# Changing a nanobody against a Chitinimonas YybH family protein

The target is a YybH family protein from Chitinimonas.

Target sequence: MNRLKLTLALMALLPTPALAETTPAQALSTFLDGISKADRTTVSRVLAADVQIYESGYVERSRDEYLSHHFAADAQFAKSVKTSVLKRNEMRAGDTAIIWSETLTEGTYKGKPVKLFGTETVVLKQAGAEWQIIHLHWSSRKPG

Starting nanobody, numbered sequentially along the chain: EVQLVESGGGLVQAGGSLRLSCVASGITDFEGQYAWYRQPPGNERDWVATISDVLDFDADSVKGRFTVSRDNAKNTLYLQMNSLEPEDTATYYCWDYGNKIWGQGTLVTVSS

Folding the sequences together gives this model.
Amino acid sequence: MNRLKLTLALMALLPTPALAETTPAQALSTFLDGISKADRTTVSRVLAADVQIYESGYVERSRDEYLSHHFAADAQFAKSVKTSVLKRNEMRAGDTAIIWSETLTEGTYKGKPVKLFGTETVVLKQAGAEWQIIHLHWSSRKPG
Amino acid sequence: EVQLVESGGGLVQAGGSLRLSCVASGITDFEGQYAWYRQPPGNERDWVATISDVLDFDADSVKGRFTVSRDNAKNTLYLQMNSLEPEDTATYYCWDYGNKIWGQGTLVTVSS
């Protein structure tokens, strides 16, 4: 079966040590953690130069575009919220992997509660011993 | 052709207030996502604040002293700047995420 219905909760509960083999899931975690820490260098390394990033109909068409116009806002938002993975699935075919997730983002900003249900689809391509993100699609909605 | 024109910049004393405007023309979808950026003299362009239909938020560097808002009937984005500090001196730009365009910028100078 080409689709692993990863029991993703188990994989998410077992963080990979820094010396372990690189996986698509670890690359995604590195990317998201890099945003949360405002670590531009880490984020830049995990994104392919020609990455295509879609968010609710908005588009960045390169790593440099995302880093220049979107990254700082994402990093600041991440300081105010926590994102939990509700469901995550992975499919791998050769040097390509797809990870799709359903998320809940919660926090408080300027005294107001934040609650968002999100969807995240990530396509990764193997680049030597590592994996890079070549496509990312984010979407979210408020409860209701 | 979509254009963004910022205005409202000028000289203001520390502690003062100023409201910047960004007027969009040639646009069919003003209700999208926009941001304010600023470029201090001799420095890189820094993110200031974002307005969207989900959430508005700002950078730590403005410490909640700035408020973004919009008037969709006028295709205008606003930045209300209060308790201005000399470190807020910069050229302020609006950014349209949908059309991927910058305005020309408006200079804000905060004197001590």
């Amino acid at each position: 079966m080409n689709r692993l219905k990863l029991t993703l909760a188990l994989m998410a509960l077992l963080p990979t040590p820094a010396l372990a083999e690189t996986t698509p899931a670890q690359a995604l975690s590195t990317f998201l953690d890099g945003i949360s820490k405002a670590d531009r260098t880490t984020v830049s390394r995990v994104l392919a130069a020609d990455v295509q990033i879609y968010e609710s109909g908005y588009v960045e068409r390169s790593r440099d575009e995302y880093l220049s116009h979107h990254f700082a806002a994402d990093a600041q938002f991440a300081k105010s919220v926590k994102t939990s993975v509700l469901k995550r699935n992975e499919m791998r075919a050769g040097d390509t992997a797809i990870i799709w997730s359903e998320t809940l983002t919660e926090g408080t900003y300027k005294g107001k509660p934040v609650k968002l249900f999100g969807t995240e689809t990530v396509v990764l391509k193997q680049a030597g011993a590592e994996w890079q993100i070549i496509h990312l699609h984010w979407s979210s909605r408020k409860p209701g | 052709e979509v254009q963004l024109v910022e205005s409202g910049g000028g000289l203001v004393q520390a502690g003062g207030s100023l409201r910047l405007s960004c007027v969009a023309s040639g646009i069919t979808d003003f209700e999208g996502q926009y941001a304010w950026y600023r470029q201090p003299p001799g420095n890189e362009r820094d993110w200031v604040a974002t307005i969207s239909d989900v959430l508005d938020f700002d950078a730590d560097s403005v410490k909640g002293r700035f408020t973004v808002s919009r008037d969709n009937a006028k295709n205008t984005l606003y930045l209300q700047m209060n308790s201005l500090e000399p470190e807020d001196t910069a050229t302020y730009y609006c950014w349209d995420y949908g059309n991927k365009i910058w305005g020309q910028g408006t200079l804000v100078t905060v004197s001590s």

All structures and binding outcomes here are computational estimates, and none has been measured.

## Step 1: A59N/W95S

When A59N/W95S is introduced into the starting design, our first parent, predicted binding is greatly weakened. The binder's Trp95 in CDR3 rests against target His69, while its Ala59 in CDR2 only grazes target Gln76. Losing the large ring is a plausible cause, but the variant cannot be placed reliably and the changes are not separated. The parent stays.

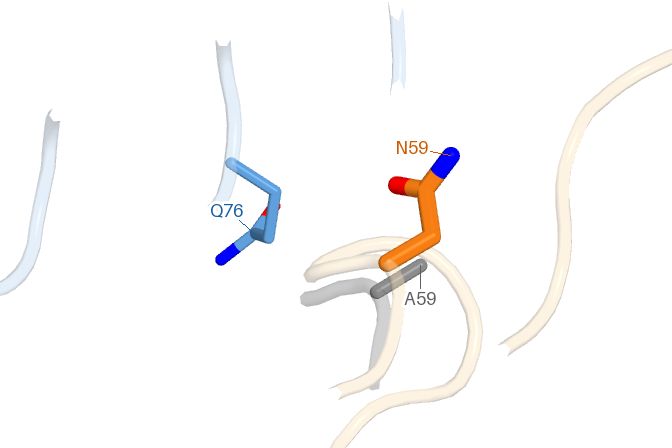
A59N beside target Gln76, with the old side chain in gray, the new one in orange and the target in blue. Dashes in these pictures mark polar contacts in a single prediction; the description keeps to bonds found in a majority of the models.

## Step 2: D53S/G98I

For D53S/G98I, the model expects binding to fall. Ser53 in CDR2 gives up the aspartate's marginal contact with target Lys142, and Ile98 in CDR3 presses against target Tyr58, which glycine hardly reached. Contacts also appear elsewhere, so the interface offers no clear explanation. Neither change is kept.

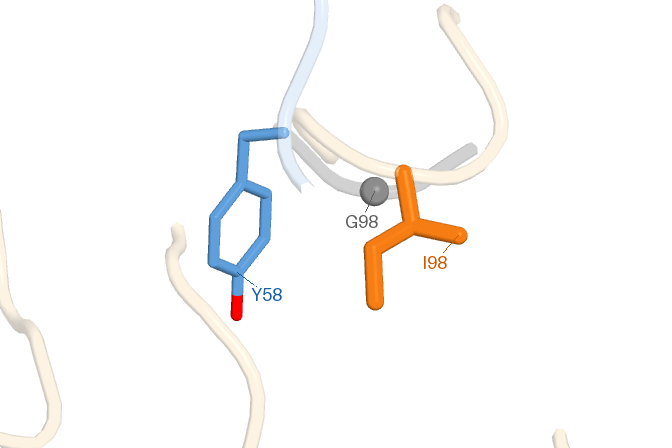
G98I beside target Tyr58.

## Step 3: D53N/D58Y

Here's my read on D53N/D58Y: probably a large loss in predicted affinity. In the parent, CDR2's Asp58 hydrogen-bonds to target Tyr109 and forms a salt bridge with target Lys110. Tyrosine cannot supply that charge, which I suspect matters more than the peripheral change at 53. There is no trustworthy pose to check, and the pair is dropped.

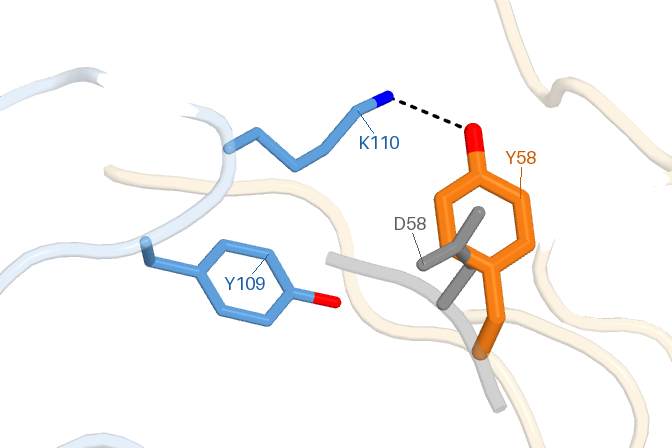
D58Y with target Tyr109 and Lys110.

## Step 4: Q33P/F57N

Compared with the parent, the Q33P/F57N variant is predicted to bind far worse. Gln33 in CDR1 lies against target Tyr58 and makes a backbone hydrogen bond to it, while Phe57 in CDR2 covers target Ala73, Phe77 and Tyr109. Proline could disturb that backbone, and asparagine offers less nonpolar surface. With no dependable pose, either could be responsible, and we keep the parent.

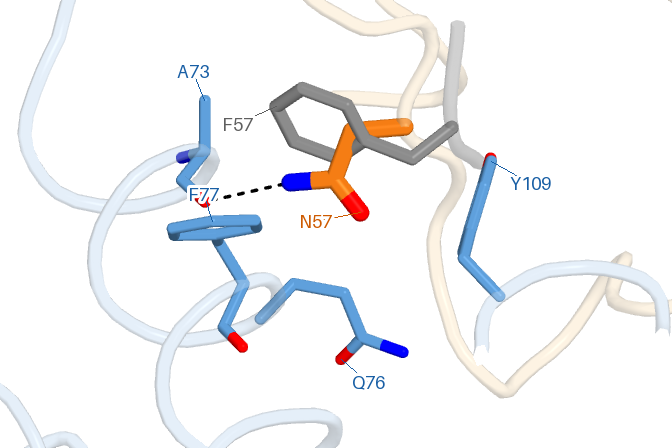
F57N with target Ala73, Gln76, Phe77 and Tyr109.

## Step 5: T50V/W95Q

When T50V/W95Q goes into the parent, modelled binding is much weaker. Thr50 in CDR2 only brushes target Ala73, so suspicion again falls on removing the tryptophan from target His69. This variant also has no reliable placement and is set aside.

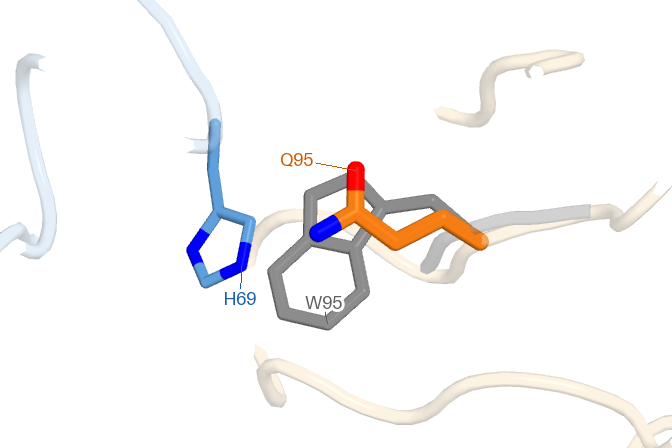
W95Q near target His69, with the variant laid onto the parent's pose.

## Step 6: D56N/F57I

For D56N/F57I, binding is expected to rise. In CDR2, Ile57 keeps the contacts with target Phe77 and Tyr109 and leans on target Gln76 in place of Ala73. Position 56 stays at the fringe of target Tyr109. Elsewhere, binder Tyr37 gains a hydrogen bond to the backbone of target Ser68, and binder Tyr97 settles against target His69.

The branched side chain may fit this aromatic patch better, though the credit belongs to the pair. This becomes the parent.

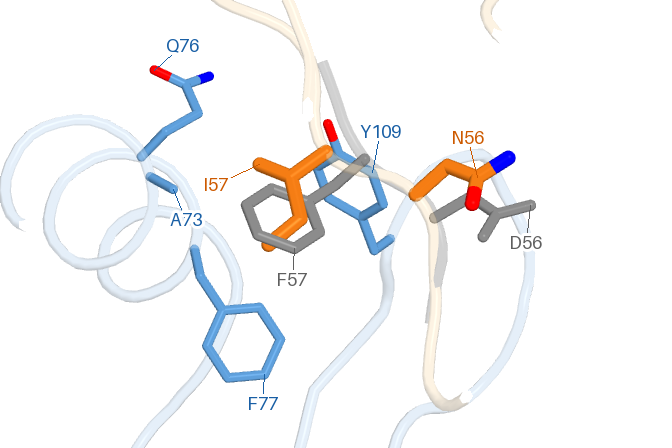
F57I and D56N with target Ala73, Gln76, Phe77 and Tyr109.

## Step 7: Q33K

My read on Q33K is a probable gain in predicted affinity. Lys33 in CDR1 preserves glutamine's packing and backbone hydrogen bond with target Tyr58, and adds a salt bridge to target Glu55. Lysine seems to suit the spot because its methylenes can lie along the ring while its charged tip reaches the acid. Q33K joins D56N/F57I in the parent.

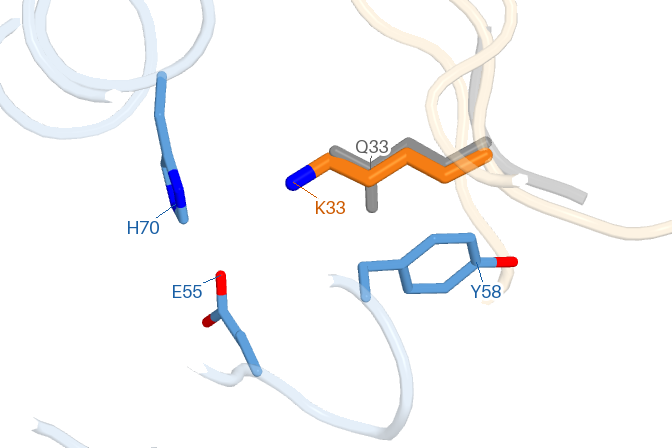
Q33K with target Glu55, Tyr58 and His70.

## Step 8: Y97L/G98D

Set against the new parent, Y97L/G98D is judged far worse in computed binding. Tyr97 in CDR3 spans target Tyr58 and His69 and hydrogen-bonds to the latter's backbone, whereas leucine scarcely reaches either. Binder Asp98 now sits against target Tyr58. Both the lost ring and a carboxylate beside an aromatic surface could be costly. The parent stands.

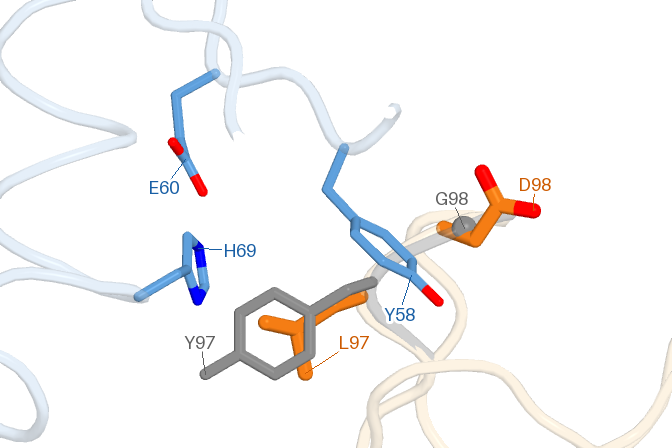
Y97L and G98D with target Tyr58, Glu60 and His69.

## Step 9: G32D/A59V

When G32D/A59V is introduced, predicted binding is weakened. Asp32 in CDR1 gains a backbone hydrogen bond to target Tyr58, and binder Val59 remains as marginal to target Gln76 as alanine was. Meanwhile, binder Val54 comes away from target Leu116, which may outweigh the new bond. We leave both changes behind.

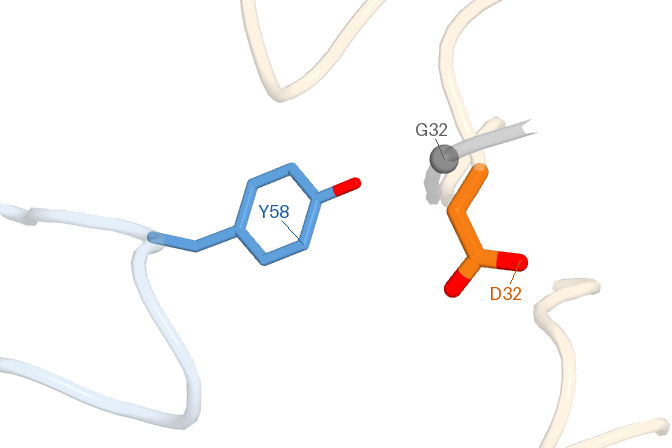
G32D beside target Tyr58.

## Step 10: G32V

For G32V, the model expects binding to drop. The valine adds packing and a backbone hydrogen bond with target Tyr58, so contacts do not explain the result. Since both variants at this position fare worse, I suspect CDR1 benefits from glycine's conformational freedom. Gly32 stays.

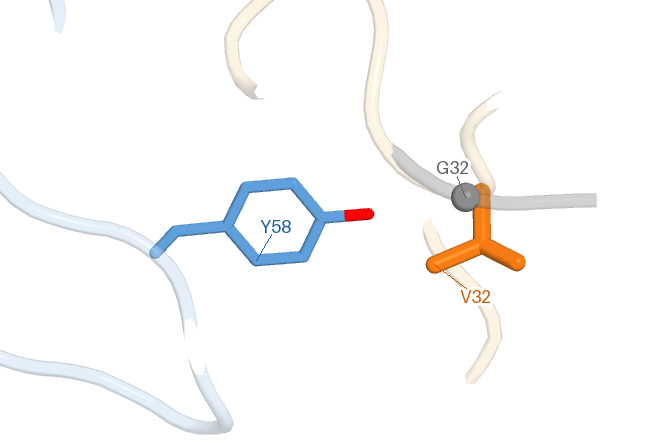
G32V beside target Tyr58.

## Step 11: I57D/W95Y

Here's my read on I57D/W95Y: probably no real difference in predicted affinity. Binder Asp57 gives up packing with target Gln76 and Phe77, but hydrogen-bonds to target Tyr109 and pairs with target Lys110. Binder Tyr95 keeps a ring against target His69 and adds a hydrogen bond.

Among other shifts, binder Val54 and Leu55 lose their hold on target Leu116 and Phe77, respectively. Polar gains may balance nonpolar losses, or one change may mask the other. The parent is retained.

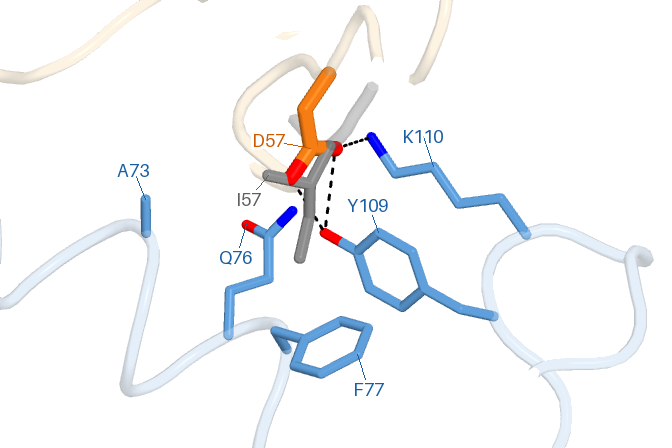
I57D with target Ala73, Gln76, Phe77, Tyr109 and Lys110.

## Step 12: D58N/W95T

The D58N/W95T variant comes out far below the parent in modelled binding. Binder Asn58 keeps the backbone hydrogen bond to target Tyr109, but loses the side-chain bond and the salt bridge to target Lys110. Binder Thr95 still touches target His69 and even hydrogen-bonds to it, though with a much smaller side chain. The missing charge, the missing ring or both could account for this, and neither change is kept.

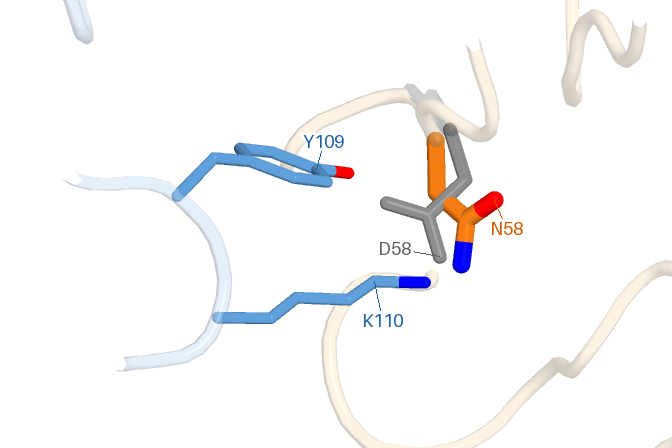
D58N with target Tyr109 and Lys110.

## Step 13: I57V/G98P

With I57V/G98P in the parent, binding is predicted to weaken. The shorter Val57 in CDR2 holds target Gln76 and Phe77 but no longer reaches Tyr109. Pro98 meets target Tyr58, yet may constrain CDR3 unfavorably. The pair is discarded.

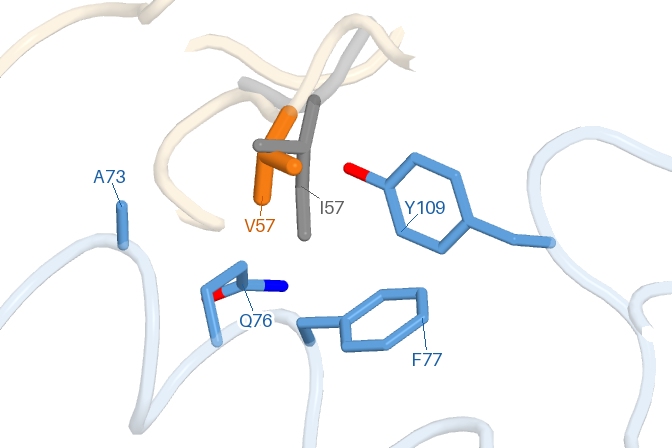
I57V with target Ala73, Gln76, Phe77 and Tyr109.

## Step 14: Y97F

For Y97F, the model expects binding to hold. Phenylalanine loses the hydrogen bond to the backbone of target His69 but still lies against that residue and target Tyr58. This suggests the ring does most of the work, consistent with the leucine variant in step 8. The parent keeps Tyr97.

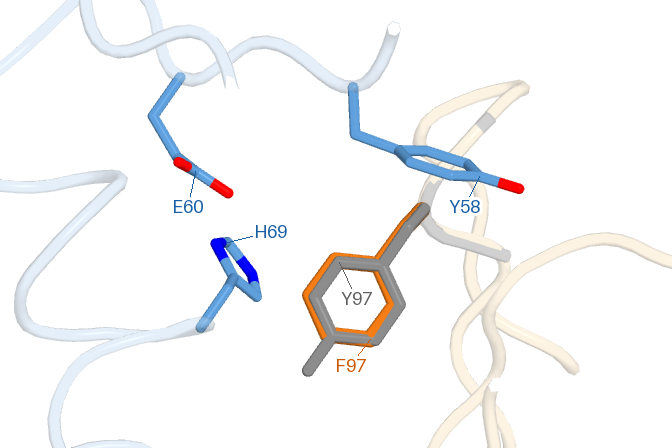
Y97F with target Tyr58, Glu60 and His69.

## Step 15: K100Y

I read K100Y as a probable loss in computed affinity. Lys100 in CDR3 forms a salt bridge with target Glu65 and a hydrogen bond to the backbone of target Val59, despite the nearby positive charge of target Arg61. Tyrosine replaces these with packing and hydrogen bonds to target Glu65 and His69. The lysine's interactions are apparently worth more, and it stays.

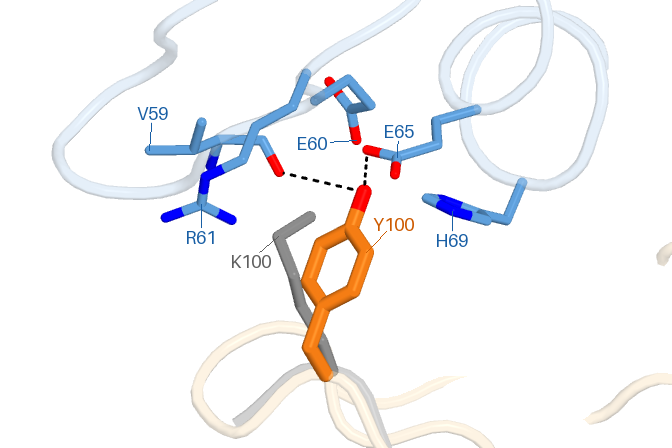
K100Y with target Val59, Glu60, Arg61, Glu65 and His69.

## Step 16: L55S

Weighed against the parent, L55S is predicted to bind far worse. Leu55 in CDR2 nestles against target Phe77 and Tyr109, while serine makes no lasting contact. As a single change, this is good evidence that the aromatic patch needs nonpolar cover from this position. Leu55 is retained.

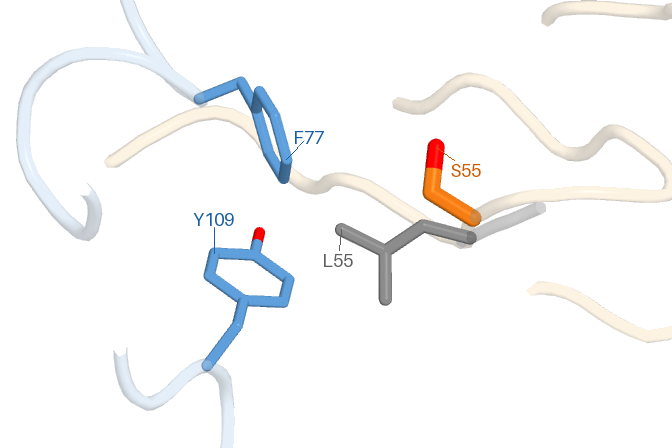
L55S with target Phe77 and Tyr109.

## Step 17: G98S

When G98S is introduced, predicted binding is essentially unchanged. Serine, like glycine, only skims target Tyr58. A small residue seems tolerated here, whereas isoleucine, aspartate and proline each pressed on that ring in poorer variants, always alongside another change. The parent keeps Gly98.

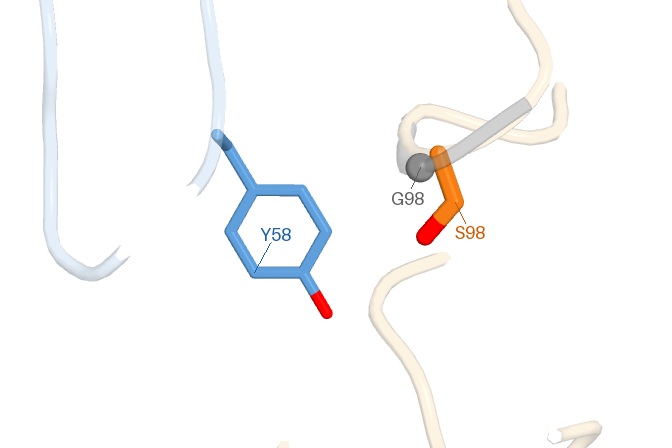
G98S beside target Tyr58.

## The resulting design: Q33K/D56N/F57I

The best design is the parent from step 7, carrying Q33K/D56N/F57I. It is predicted to bind far better than the start, with a confidently modelled interface.

Final sequence: EVQLVESGGGLVQAGGSLRLSCVASGITDFEGKYAWYRQPPGNERDWVATISDVLNIDADSVKGRFTVSRDNAKNTLYLQMNSLEPEDTATYYCWDYGNKIWGQGTLVTVSS

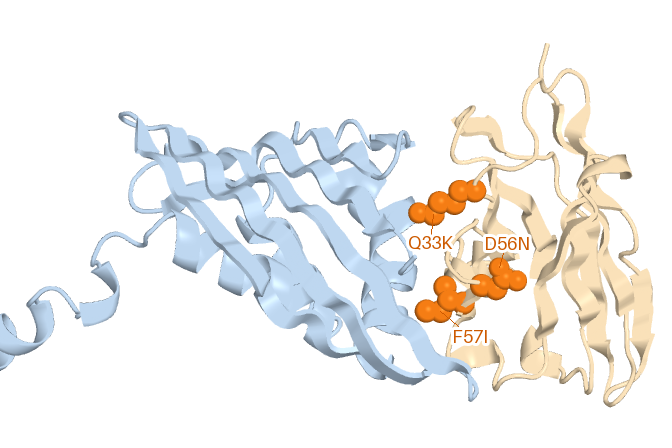
The whole final complex, with the target in pale blue, the binder in pale orange and the Q33K/D56N/F57I side chains as orange spheres.

## What this target wants from a binder

The predictions favor nonpolar cover for the target's rings. Target Phe77 and Tyr109 take the binder's Leu55 and Ile57, with the clearest evidence for Leu55. Position 57 is more adaptable, since aspartate is tolerated there alongside W95Y. Around target His69 and Tyr58, the favored binders keep aromatics at 95 and 97, and the hydroxyl at 97 appears dispensable.

They also favor complementary charges: binder Lys33 for target Glu55, binder Lys100 for target Glu65 and, on evidence from paired changes, binder Asp58 for target Lys110. The framework's Tyr37, Trp47, Asp60 and Trp102 meet the target's helical surface from Ser68 to Lys79, though none is tested here.

The predictions argue against a small polar residue at binder position 55, removing the rings at 95 or 97, neutralizing 58 or 100, and replacing Gly32. Position 98 is safest kept small. Extra contacts alone are a poor guide, since several variants gain them and still lose predicted affinity.